Biochemist: How does a small helical protein grip a surface that mixes greasy side chains with charges of both signs? That is the problem posed by this site on a zinc-binding protein from Euryarchaeota, and we start from a 65-residue minibinder.

Target sequence: MEYTKMTDEELSVLLLTCSGISHTGQLTTMTGNLLRCRNPLMVTRHLKLTSLERALEKELDTDEYLVAVDGCEECCAKKRMDLLGKIPDSYVVATREGIEKRGLEEPRYDEIECLCQAVARAVMREYDGASVRR

Starting binder: SIKEAIKRRLIRLMMILDELEDKLDEAEVDEEDKEEVEEIKKEIEEVMEEIKKYYRELEEEDEEN

Structural biologist: Two binder helices meet a mostly helical patch, where the target offers Met30, Leu34 and Tyr109 for packing, and Arg36, Lys48 and Asp110 for charge pairing. Every structure here, like every gain, loss or tie, is computed rather than measured. Each round makes substitutions in the parent sequence, the best binder so far.

Biochemist: The first round puts alanine in place of Lys7, valine in place of Leu10 and isoleucine in place of Leu17. What do the originals touch?

Structural biologist: Lys7 and Leu10 rest on the target's Tyr109, Lys7 also pairs with its Asp110, and Leu17 meets its Asn33. Predicted affinity falls sharply, and no reliable pose emerges. Shorter or beta-branched side chains may fit poorly, but the three effects cannot be separated.

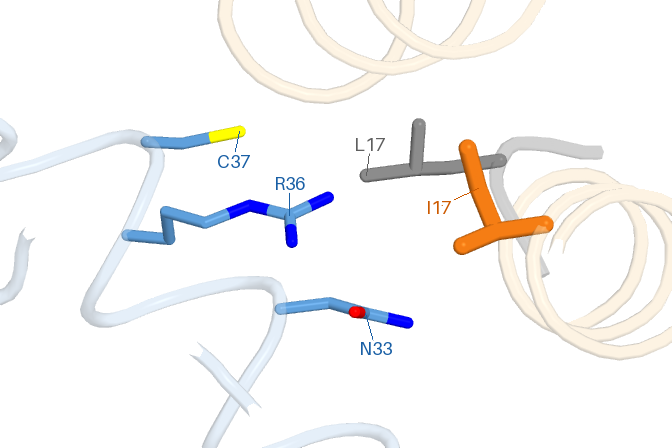
Isoleucine in place of Leu17 near the target's Asn33, Arg36 and Cys37, with the old side chain gray, the new one orange and target residues blue. Here and below, any dashes link polar atoms that lie close in one sampled model; the discussion ignores those that don't recur across predictions.

Biochemist: What about valine in place of Ile11 and leucine in place of Met15?

Structural biologist: Both originals touch the target's Met30, and Ile11 also reaches its Glu106 and Tyr109. The pair is predicted to be neutral, so the parent stays. The replacements keep those contacts, suggesting some latitude in hydrophobic shape.

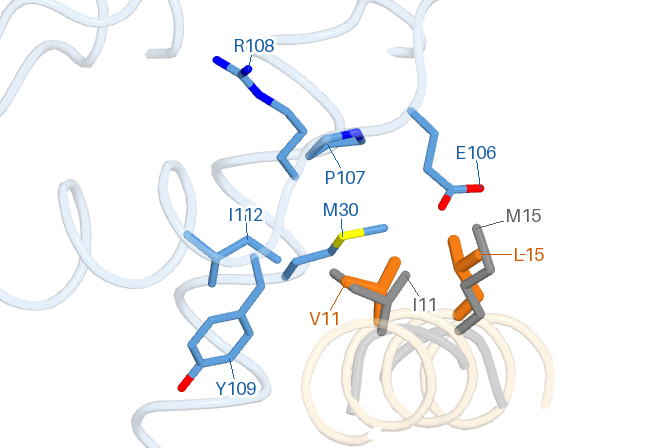
Valine in place of Ile11 and leucine in place of Met15, by the target's Met30, Glu106 and Tyr109.

Biochemist: And phenylalanine in place of Leu10, with glutamine in place of Glu21?

Structural biologist: Leu10 lies against the target's Tyr109, and Glu21 forms a salt bridge with its Arg36. This is expected to hurt badly. The ring adds contact with the target's Leu34, but Gln21 only grazes Arg36, and binder Met14 loses a backbone hydrogen bond to the target's Asn33. The extra bulk may shift the binder.

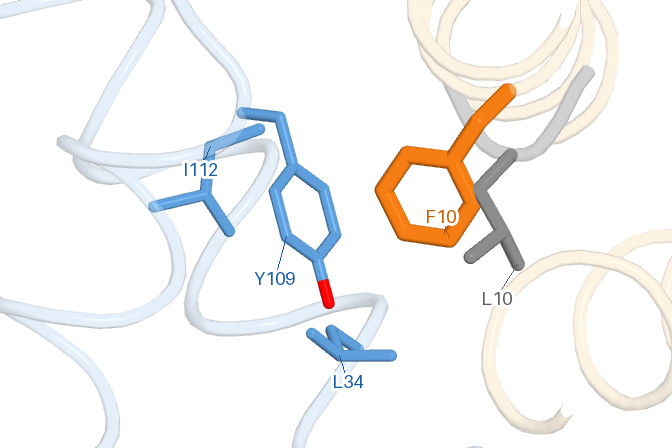
Phenylalanine in place of Leu10, by the target's Leu34, Tyr109 and Ile112.

Biochemist: Next comes leucine in place of Glu21 and phenylalanine in place of Lys52.

Structural biologist: Glu21 has its bridge to the target's Arg36, while Lys52 just brushes the target's Cys37. Predicted affinity is lower. Leu21 hardly reaches Arg36, and Phe52 finds no lasting partner. Plausibly, a polar interaction is surrendered with nothing in return.

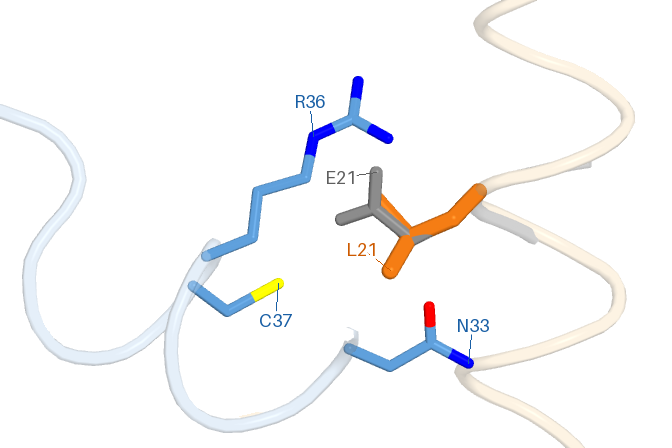
Leucine in place of Glu21 near the target's Asn33 and Arg36, with the old binder laid onto the new pose.

Biochemist: How about leucine in place of Met14, glutamine in place of Glu43 and tryptophan in place of Tyr55?

Structural biologist: Met14 contacts the target's Met30, Asn33, Leu34 and Ile112. Tyr55 packs against and hydrogen-bonds to the target's Arg38, and Glu43 has no steady partner. Predicted affinity rises, and this becomes the parent sequence. Leu14 keeps Met30, Asn33 and Leu34, Trp55 still lies on Arg38, and Gln43 stays free. Both old residues' hydrogen bonds disappear, so the contacts don't explain the gain.

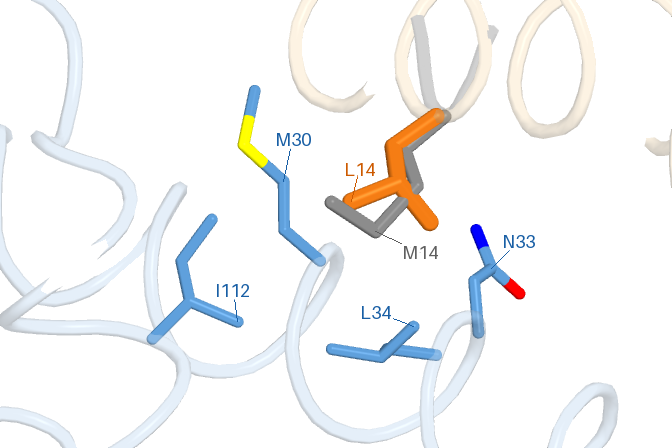
Leucine in place of Met14, among the target's Met30, Asn33, Leu34 and Ile112.

Biochemist: Now methionine in place of Ile11 and alanine in place of Leu17?

Structural biologist: Ile11 sits against the target's Met30, Glu106 and Tyr109, and Leu17 covers its Asn33. These are predicted to be strongly deleterious. Ala17 scarcely reaches Asn33, Met11 shifts toward the target's Arg108 and Ile112, and binder Lys7 and Glu21 lose their original salt bridges. Despite some new contacts, the helix seems less well seated.

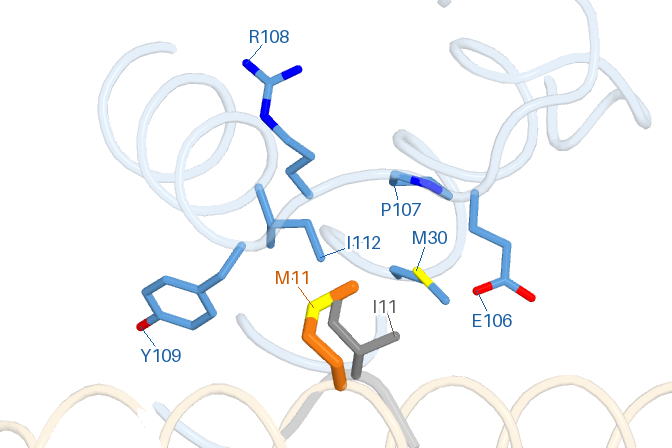
Methionine in place of Ile11, by the target's Met30, Arg108, Tyr109 and Ile112.

Biochemist: What happens with methionine in place of Leu10 and proline in place of Asp22?

Structural biologist: Leu10 leans on the target's Tyr109, and Asp22 pairs with its Lys48. Predicted affinity falls. Met10 keeps Tyr109, but Pro22 loses the bridge, although binder Glu21 picks up that lysine. Proline lacks a backbone amide hydrogen, so it may also disturb the helix.

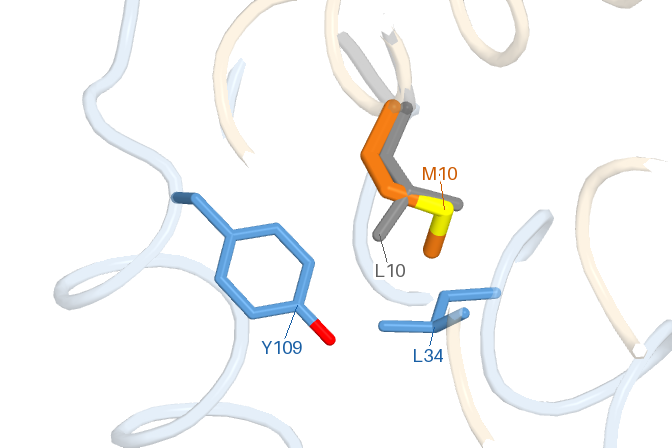
Methionine in place of Leu10, beside the target's Leu34 and Tyr109.

Biochemist: And arginine in place of Met15, with methionine in place of Lys52?

Structural biologist: Met15 touches the target's Met30, and Lys52 only skims its Cys37. The combination is expected to help, and is carried forward. Arg15 keeps Met30 while forming a salt bridge with the target's Glu106. Met52 packs against the target's Cys37 and Arg38, and binder Trp55 gains a hydrogen bond to the target's Tyr109. Added charge pairing and removal of a positive charge near Arg38 could both contribute.

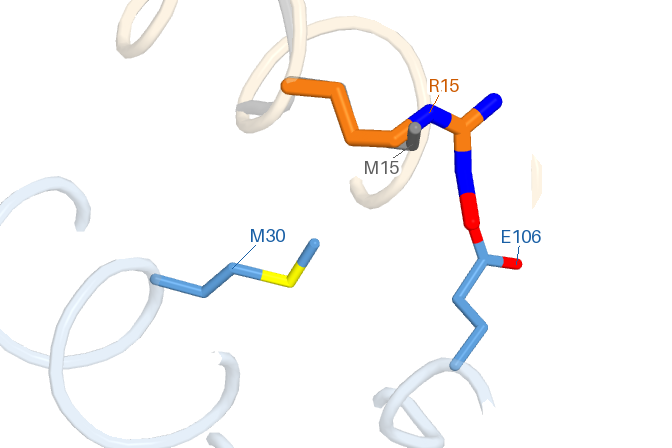
Arginine in place of Met15, with the target's Met30 and Glu106.

Biochemist: Then aspartate in place of Glu49, valine in place of Met52 and alanine in place of Glu60?

Structural biologist: Only Met52 has steady contacts, with the target's Cys37 and Arg38. Predicted affinity is about the same, and the parent stands. Val52 retains Cys37 alone and the binder's Trp55 hydrogen bond goes, so neither that bond nor the reach to Arg38 looks essential.

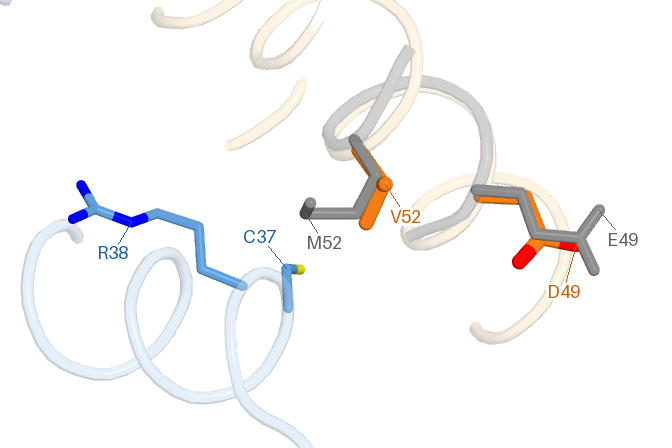
Valine in place of Met52 and aspartate in place of Glu49, with the target's Cys37 and Arg38.

Biochemist: Take isoleucine in place of Leu14, valine in place of Met48 and alanine in place of Leu58.

Structural biologist: On the target, Leu14 meets Met30, Asn33 and Leu34, the binder's Met48 meets Arg36 and Cys37, and Leu58 meets Tyr109. Predicted affinity is far lower, with no trustworthy pose. Reshaping or trimming three packing residues together probably removes too much support.

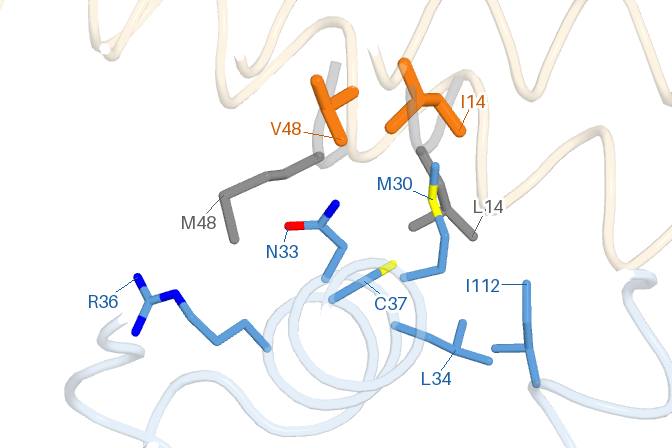
Isoleucine in place of Leu14 and valine in place of Met48, by the target's Met30, Leu34, Arg36 and Cys37.

Biochemist: What of leucine in place of Lys7, glutamate in place of Arg15 and tyrosine in place of Asp25?

Structural biologist: Lys7 and Arg15 pair with the target's Asp110 and Glu106, respectively, while Asp25 has no regular partner. Predicted affinity falls steeply. Leu7 keeps the target's Tyr109, but both bridges vanish and Glu15 faces a like charge. Tyr25 reaches the target's Leu52, apparently too little to compensate.

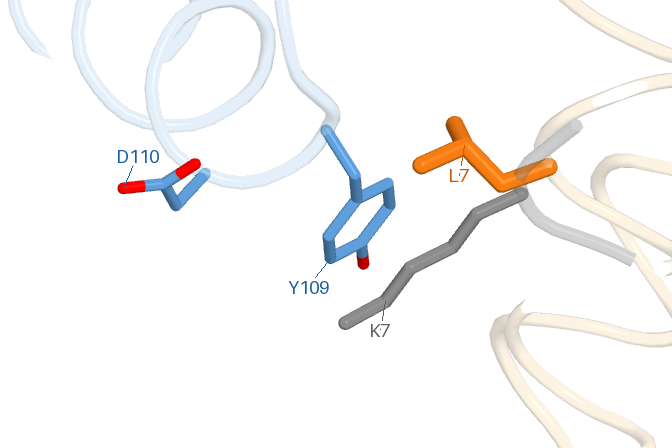
Leucine in place of Lys7, by the target's Tyr109 and Asp110.

Biochemist: Next is glutamine in place of Glu21, leucine in place of Met52 and serine in place of Glu59.

Structural biologist: Glu21 bridges to the target's Arg36, Met52 touches its Cys37 and Arg38, and Glu59 sits near its similarly charged Glu113. The set is predicted to be neutral and is not kept. Leu52 makes only slight contact, Ser59 removes the charge opposition, and Gln21 hydrogen-bonds to Arg36. A polar partner may suffice there, casting suspicion on Phe10 in the third round.

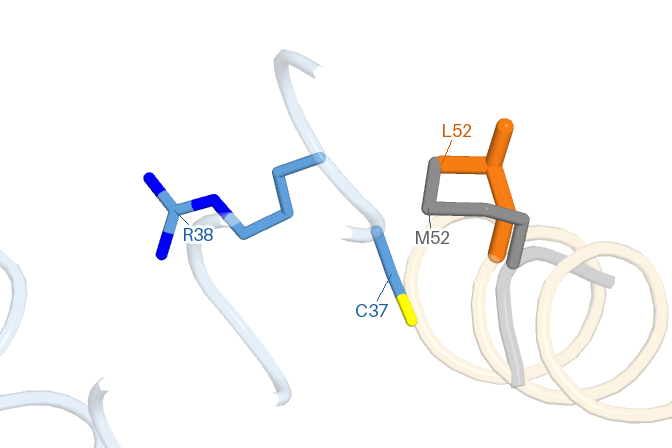
Leucine in place of Met52, near the target's Cys37 and Arg38.

Biochemist: And isoleucine in place of Leu10, with valine in place of Ile11?

Structural biologist: Both originals touch the target's Tyr109, and Ile11 also meets its Met30, Glu106 and Ile112. Predicted affinity is essentially unchanged, leaving the parent in place. Both replacements keep Tyr109, though Val11 loses Ile112. Beta-branching itself therefore seems acceptable at binder position 10.

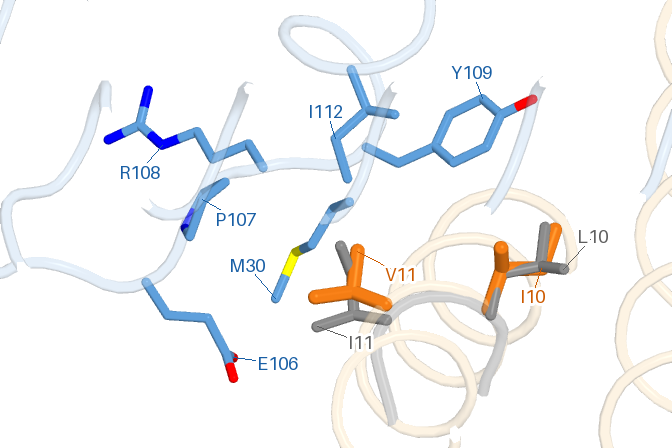
Valine in place of Ile11 and isoleucine in place of Leu10, by the target's Met30, Tyr109 and Ile112.

Biochemist: How about methionine in place of Lys7, proline in place of Asp18 and tyrosine in place of Glu26?

Structural biologist: Lys7 pairs with the target's Asp110, Asp18 touches its Thr29 and pairs with its Lys48, and Glu26 is unengaged. This is expected to hurt considerably. Pro18 still touches both partners and Tyr26 finds none, but neither Met7 nor Pro18 can form a salt bridge. A mid-helix proline probably adds strain.

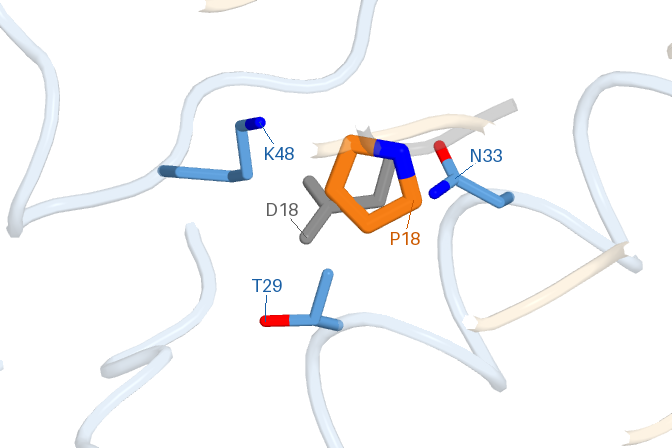
Proline in place of Asp18, near the target's Thr29, Asn33 and Lys48.

Biochemist: Now glutamate in place of Asp25 and alanine in place of Glu60?

Structural biologist: Neither original holds on to the target. The pair is predicted to be neutral, so the parent remains. Glu25 merely grazes the target's Ser51 and Ala60 stays free, as befits peripheral positions.

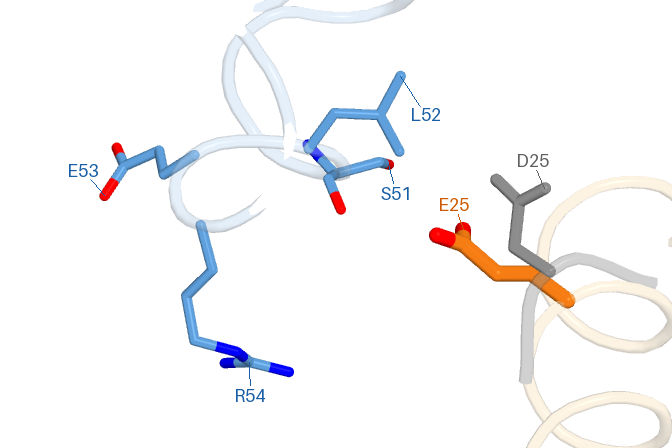
Glutamate in place of Asp25, near the target's Ser51, Leu52, Glu53 and Arg54.

Biochemist: What about phenylalanine in place of Leu10, alanine in place of Ile11 and aspartate in place of Glu26?

Structural biologist: Leu10 and Ile11 share the target's Tyr109, Ile11 also meets its Met30, Glu106 and Ile112, and Glu26 has no steady contact. Predicted affinity is much lower, and the pose is uncertain. A bulky ring beside a tiny alanine may spoil the fit.

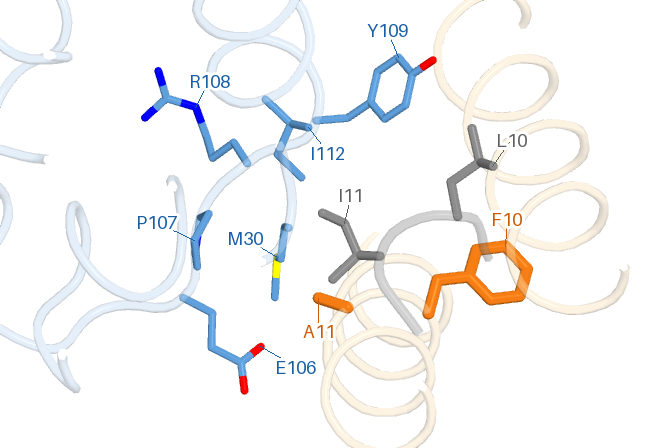
Alanine in place of Ile11 and phenylalanine in place of Leu10, by the target's Met30, Tyr109 and Ile112.

Biochemist: And glutamate in place of Arg15, with lysine in place of Met52?

Structural biologist: Arg15 engages the target's Met30 and Glu106, and Met52 its Cys37 and Arg38. The pair is predicted to be deleterious. Glu15 keeps Met30 but likely repels Glu106, while Lys52 hardly contacts Cys37. Either could account for the loss.

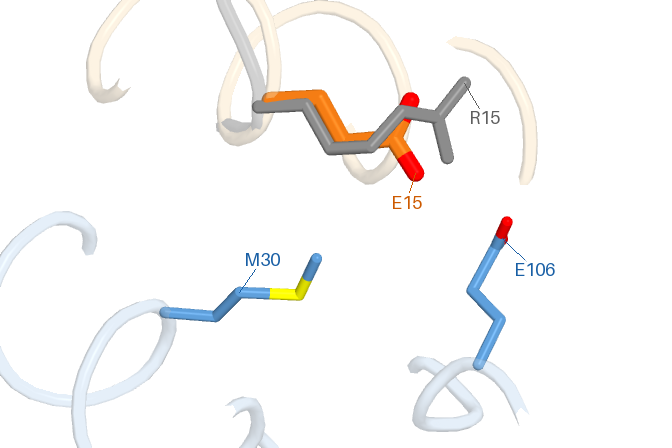
Glutamate in place of Arg15, with the target's Met30 and Glu106.

Biochemist: Then methionine in place of Leu17, phenylalanine in place of Trp55 and alanine in place of Glu59?

Structural biologist: Leu17 covers the target's Asn33, Trp55 engages its Arg38 and Tyr109, and Glu59 lies near its Glu113. Predicted affinity falls a long way, without a dependable pose. Since serine was tolerated at binder position 59, altered packing at 17 or 55 is the likelier cause.

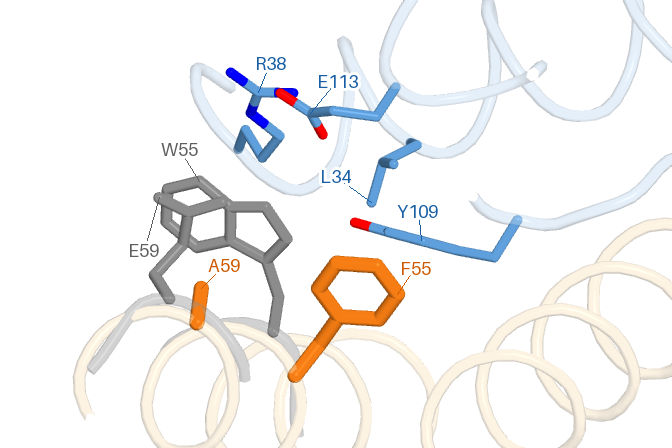
Phenylalanine in place of Trp55 and alanine in place of Glu59 near the target's Arg38, Tyr109 and Glu113, with the variant laid onto the earlier pose.

Biochemist: Which design comes out best overall?

Structural biologist: The eighth round's, carrying Leu14, Arg15, Gln43, Met52 and Trp55. Its predicted affinity is far higher than the starting binder's, and its interface is confidently modelled.

Final binder: SIKEAIKRRLIRLLRILDELEDKLDEAEVDEEDKEEVEEIKKQIEEVMEEIMKYWRELEEEDEEN

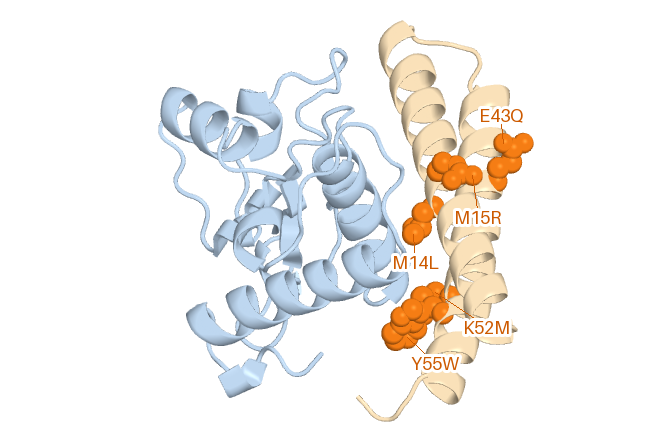
The final complex, with the target pale blue, the binder pale orange and side chains that differ from the start as orange spheres.

Biochemist: So what does this target want from a binder?

Structural biologist: The predictions favor a hydrophobic center bordered by matched charges, though substitutions came in groups, so individual credit is inferred. On the first helix, that means medium aliphatic side chains at 10 and 11 against the target's Tyr109, and leucines at 14 and 17 over its Met30, Leu34 and Asn33 patch. Binder Lys7 and Arg15 answer the target's Asp110 and Glu106, Asp18 and Asp22 answer its Lys48, and glutamate or glutamine at 21 meets its Arg36.

On the second helix, they favor Met48, Ile51 and an aliphatic residue or methionine at 52 around the target's Cys37, Trp55 on its Arg38, and Leu58 on its Tyr109. They disfavor phenylalanine at binder position 10, alanine at packing positions, an acid at 15, loss of the charge at 7, and proline within the first helix.